Mutating a minibinder against the ribonuclease VapC

The target was the ribonuclease VapC from Planctomycetia: MIPTAILDTNVLVQAVISSPPAASARVLDAYYEHKFRLVYSSASLDELLDVLLLPTIRRRHGFSDEEVVDFIGSLLVRASCYTPEDSISAGVTRDATDTHLLALAAESGADYLVTNDHRHLLRLRRYHRTEIVTPAVFLRRLS

The starting design was a 66-residue minibinder: QAKIILILNELYKRVERISEKGKPTKSKSEIEKEIKATINEVLLEIIPEKKKDPDFEKRVEKYLKN

Predicted starting complex, target first:
Amino acid sequence: MIPTAILDTNVLVQAVISSPPAASARVLDAYYEHKFRLVYSSASLDELLDVLLLPTIRRRHGFSDEEVVDFIGSLLVRASCYTPEDSISAGVTRDATDTHLLALAAESGADYLVTNDHRHLLRLRRYHRTEIVTPAVFLRRLS
Amino acid sequence: QAKIILILNELYKRVERISEKGKPTKSKSEIEKEIKATINEVLLEIIPEKKKDPDFEKRVEKYLKN
Repeated sequence: MIPTAILDTNVLVQAVISSPPAASARVLDAYYEHKFRLVYSSASLDELLDVLLLPTIRRRHGFSDEEVVDFIGSLLVRASCYTPEDSISAGVTRDATDTHLLALAAESGADYLVTNDHRHLLRLRRYHRTEIVTPAVFLRRLS
Repeated sequence: QAKIILILNELYKRVERISEKGKPTKSKSEIEKEIKATINEVLLEIIPEKKKDPDFEKRVEKYLKN
């Protein structure tokens, strides 16, 4: 059974810019080895693109705009997109990163939400059927 | 911004249609190439709009701090 997972933007960014945290990079390797199916939303894609275009982040990865787009395209070509119901009546204020990831978890029923957010997301442990884990814990669940 | 989210929601619909229409006649590799090309096209078109957005840094504020 191939598990489904949401990857918090911080995991993907750490995998791309990181020289040493092997766990986030190994999660990305596991994705390309087809060990899990990636789940995303328009909000998570929007955030990932914003972050990879930041000058401070750009200096770390060294990618051109085209290379950023190619990375994201390669990531998403086999991923599943869900459009969580953002209440249209709730206004247009962008919610915190945690809110859109939790909405995605509830809508998609993903097995895992993989994150480095010890302050908020990891404290929940679980949201609906989604287990919230670090990259290192996630890798252990894949083996 | 809300306009970009609408564009990304439409991208998802285009990707889904490519997959559905391709399954009867195209290989998995051919479908994936078309999907990736579509994603890349849309993302390249929205990058200039993101760079012009005065709220850009506010949306990613947590990543601006070390």

Every structure and every effect on binding here was computed, not measured.

The first mutant changed L to F at position 11, K to H at 36 and I to Q at 39. The binder's L11 had grazed the target's L45, and I39 had rested on L76. K36 had formed a salt bridge with the target's D70, hydrogen-bonded to S74 and lain against G73 and V77. Together, the mutations were predicted to weaken binding sharply. F11 made only glancing contact, Q39 added a hydrogen bond to the backbone of the target's L76, and H36 lost D70 and V77. Giving up a salt bridge and burying a polar group may both have hurt.

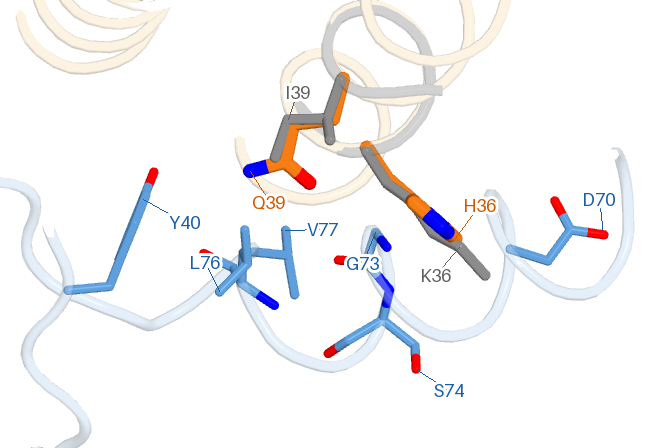
K to H at position 36 and I to Q at 39 near the target's D70, S74, L76 and V77, with old side chains gray, new ones orange and target residues blue. In every panel, a dashed line is a polar contact in that particular model; a bond that most other predictions lack is treated as absent in the text.

Again from the starting design, we tried L to I at position 8, where the leucine had touched the target's S42, L45 and D46. After this mutation, the binder was expected to bind more loosely. Isoleucine kept all three neighbors, so the contacts did not explain the loss.

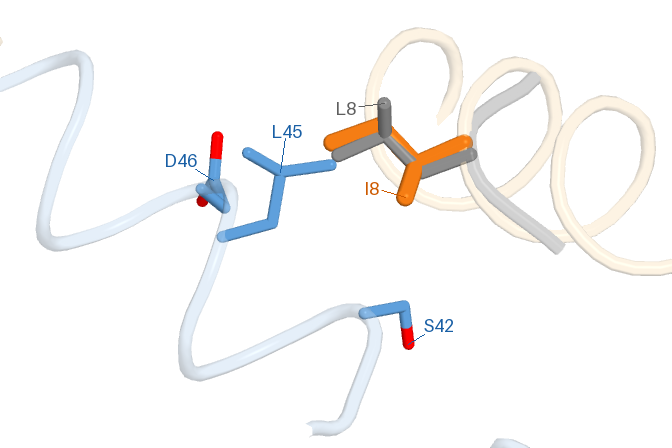
L to I at position 8, beside the target's S42, L45 and D46.

Next came E to N at position 32, N to A at 40 and L to Q at 44. The binder's E32 had touched the target's V77 and paired with R78, N40 had met V69, and L44 had covered E66 and V69. All told, this mutant was predicted to bind more weakly. N32 lost the target's R78, A40 hardly reached V69, and Q44 lost E66. The combined thinning of contacts along the second helix may have been responsible.

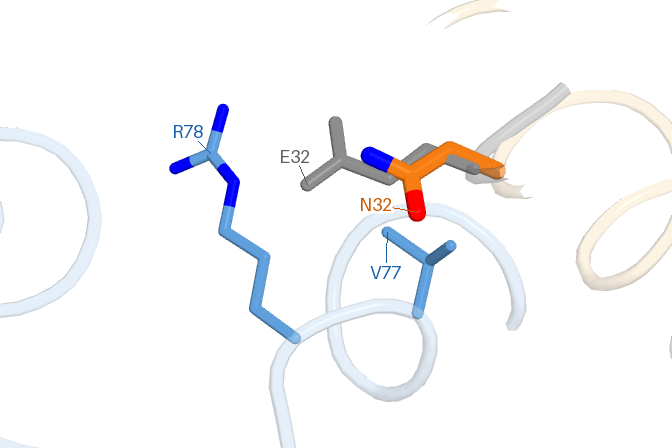
E to N at position 32, near the target's V77 and R78.

Another mutant combined Y to F at position 12, L to R at 44 and Y to D at 63. The binder's Y12 had hydrogen-bonded to the backbone of the target's C81, and L44 had lain on E66 and V69. Y63 had touched the target's T9, N10 and V51. These mutations strengthened predicted binding, and the mutant became the current lead. F12 settled among the target's S41, S42, L45, L76 and C81, R44 formed a salt bridge with E66, and D63 met L54 and hydrogen-bonded to T56. Nonpolar packing, charge pairing and hydrogen bonding could each have helped, but none could be singled out.

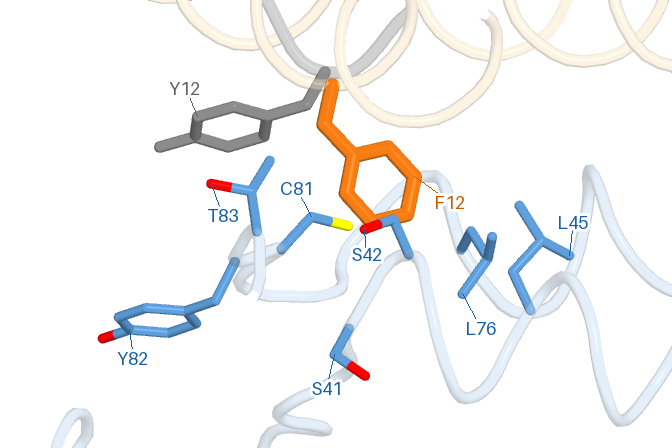
Y to F at position 12, among the target's S41, S42, L45, L76 and C81.

On that lead, we changed F to H at position 12, K to R at 50 and R to E at 59. F12 had filled the patch around the target's L45, while the binder's K50 had paired with D46 and D50, and its R59 with D50. Afterward, the binder was expected to bind far more loosely. R50 kept both salt bridges, but H12 touched only the target's C81, and E59 had no steady partner. Lost packing and an acid facing an acidic surface were both plausible causes.

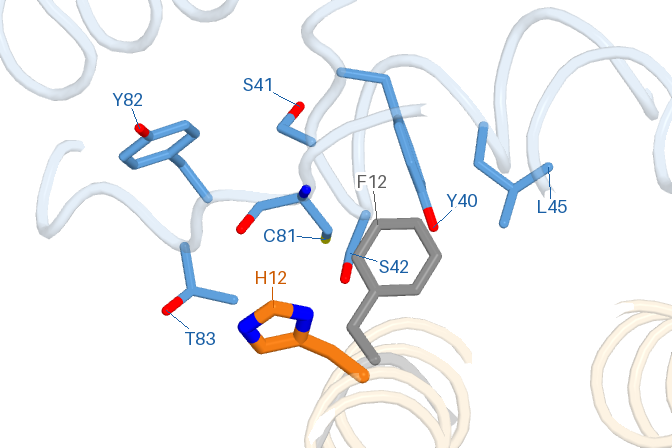
F to H at position 12, near the target's S41, S42, L45 and C81.

We then tried E to T at position 32, R to L at 44 and F to Y at 56. The binder's E32 and R44 had paired with the target's R78 and E66, and F56 had leaned on D50 and L53. Overall, the mutant bound more weakly in the prediction. Both salt bridges disappeared, and Y56 hydrogen-bonded to the target's D50 but left L53. Apparently the new bond did not offset the combined losses.

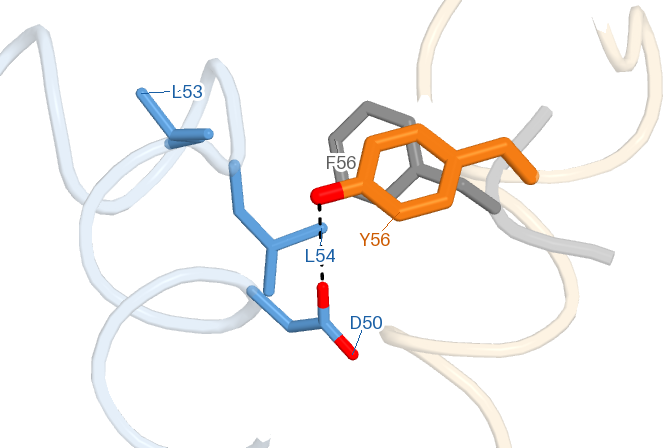
F to Y at position 56, near the target's D50, L53 and L54.

The next mutation was L to A at position 64, where the current lead's leucine rested on the target's P55. It greatly weakened predicted binding. No reliable pose emerged, so new contacts could not be read. Alanine may have been too short to anchor the end of the third helix.

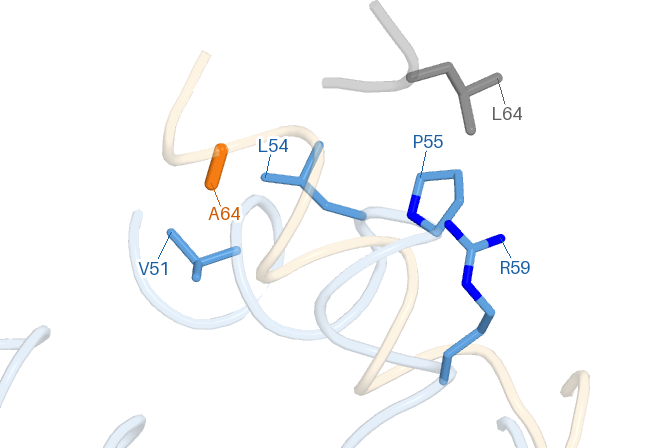
L to A at position 64, overlaid on the earlier pose near the target's L54 and P55.

Then came N to E at position 40, where asparagine had touched the target's V69. After this mutation, the binder was expected to bind about as before, and the lead stayed. Glutamate kept that contact while approaching the like-charged D70 of the target, which suggested some tolerance here.

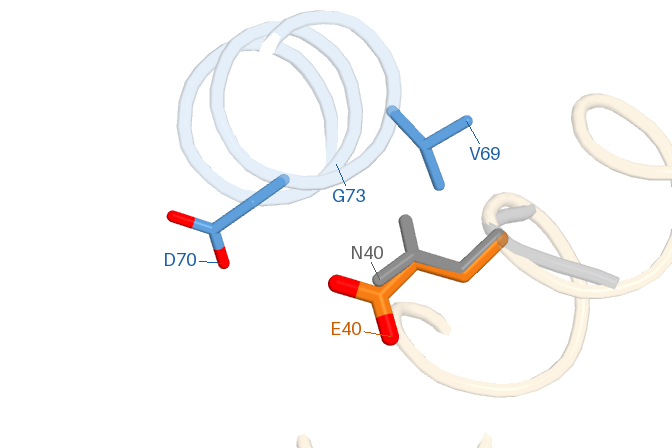
N to E at position 40, near the target's V69, D70 and G73.

We also tested E to Q at position 32, where glutamate had touched the target's V77 and paired with R78. All told, the mutant was predicted to bind much like the current lead, and was not adopted. Glutamine kept only the target's V77. The salt bridge therefore seemed dispensable, and its loss alone probably did not explain the earlier mutants involving this position.

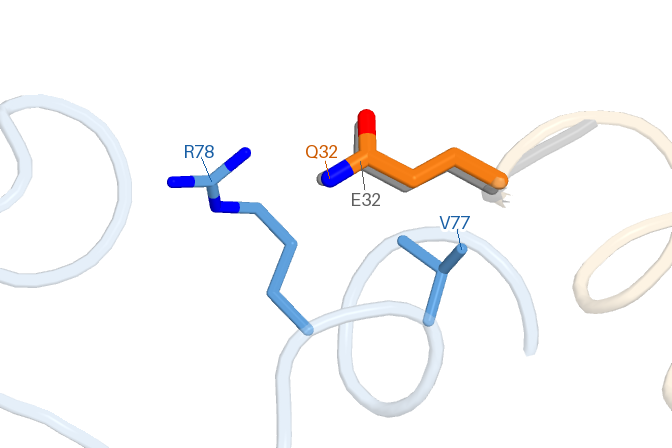
E to Q at position 32, beside the target's V77 and R78.

A further mutant joined L to Q at position 8, E to Q at 32 and R to H at 59. The binder's L8 had lain on the target's L45 and D46, while E32 and R59 had paired with R78 and D50. The combination severely weakened predicted binding, leaving no trustworthy pose. Since Q32 had been tolerated alone, suspicion fell on the polar replacement at 8, the lost positive charge at 59, or both.

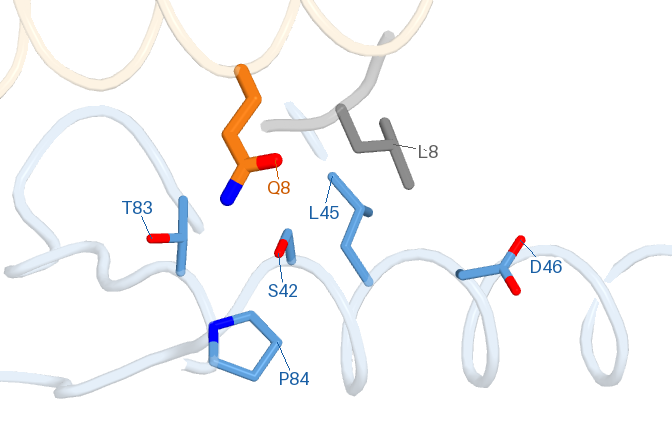
L to Q at position 8, overlaid on the earlier pose near the target's S42, L45 and D46.

Next was F to L at position 12, whose ring had contacted the target's S41, S42, L45, L76 and C81. With this mutation, the binder was expected to bind about as before, so we kept phenylalanine. Leucine lost the target's L45 and L76 but reached Y40 and T83. A sizable nonpolar side chain seemed sufficient, aromatic or not.

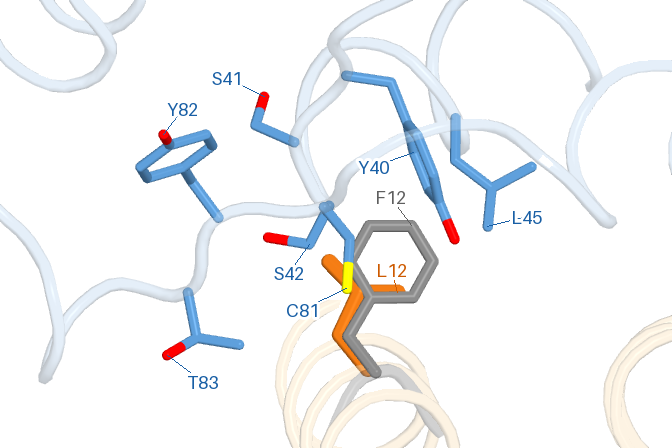
F to L at position 12, among the target's Y40, S41, S42, C81 and T83.

We then changed P to G at position 24, in a binder loop with no steady target contact. This mutant was predicted to bind more strongly and became the current lead. Glycine made no steady contact either, so any benefit was presumably indirect. A more flexible loop might have let the helices settle better.

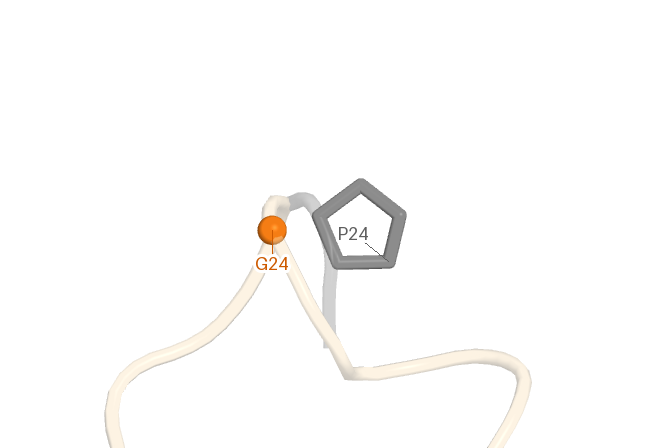
P to G at position 24, with no target residue close enough to be drawn.

On the new lead, we tried L to N at position 43, where leucine had nestled against the target's L45, V69 and I72. The mutation sharply weakened predicted binding, and no dependable pose was found. A polar amide was probably a poor match for those three hydrophobic neighbors.

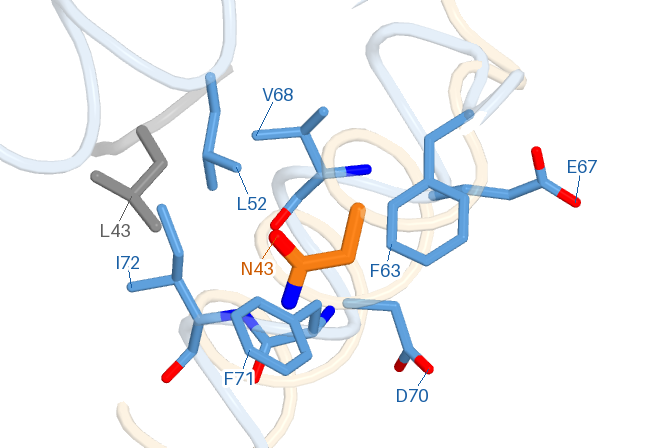
L to N at position 43, overlaid on the earlier pose near the target's V68, D70, F71 and I72.

Next came K to E at position 50. The lysine had paired with the target's D46 and D50 and lain along L49. After this mutation, the binder was expected to bind far more loosely, and its placement became uncertain. Reversing the charge likely turned two attractions into repulsions, consistent with arginine having preserved both salt bridges.

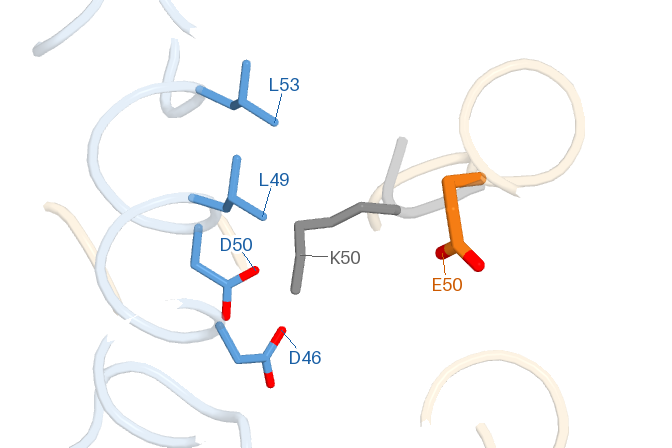
K to E at position 50, overlaid on the earlier pose near the target's D46, L49 and D50.

We revisited L to I at position 8, where the current lead's leucine touched the target's L45 and D46. This time the mutant was predicted to bind essentially no differently, and leucine stayed. Isoleucine kept both contacts and added the target's S42. The same swap had hurt the starting design, so its effect apparently depended on the rest of the binder.

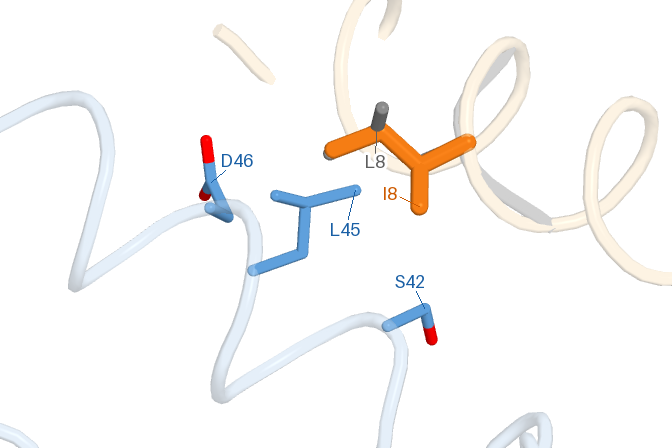
L to I at position 8 in the current lead, beside the target's S42, L45 and D46.

Another mutant changed N to S at position 40, R to P at 44 and K to E at 51. The binder's N40 and R44 had touched the target's V69, R44 had paired with E66, and K51 had paired with D65 while lying near R58. These mutations greatly weakened predicted binding. The pose shifted, and although S40 kept the target's V69, neither P44 nor E51 held a steady contact. Proline may have distorted the helix, compounding the lost salt bridges.

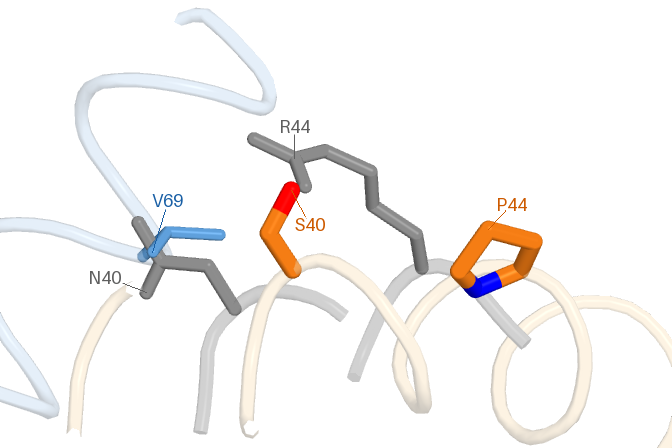
N to S at position 40 and R to P at 44 near the target's V69, with the old binder overlaid on the new pose.

The best design overall carried Y to F at position 12, P to G at 24, L to R at 44 and Y to D at 63. It had a confidently modelled interface and was predicted to bind far better than the start.

Its sequence was: QAKIILILNELFKRVERISEKGKGTKSKSEIEKEIKATINEVLREIIPEKKKDPDFEKRVEKDLKN

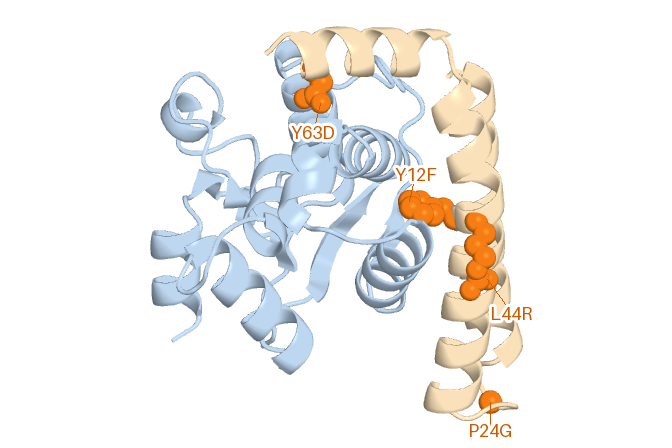
The final complex, with the target pale blue, the binder pale orange and side chains that differ from the start as orange spheres.

So what did this target want? The predictions favored hydrophobic side chains at binder position 43, against the target's L45, V69 and I72, and at 64, against P55. They favored leucine at 8, with isoleucine tolerated in the improved design, and phenylalanine or leucine at 12. They also favored a positive charge at binder position 50, facing the target's D46 and D50. Evidence from combined mutations supported basic residues at 36, 44, 51 and 59, opposite the target's D70, E66, D65 and D50, along with isoleucine at 39 and aspartate at 63. Glycine was preferred to proline in the binder's loop at 24, while 32 and 40 allowed some variation. The predictions argued against shrinking the hydrophobic anchors or making them polar, against acids facing the target's D46 and D50, and, less directly, against proline within the second helix.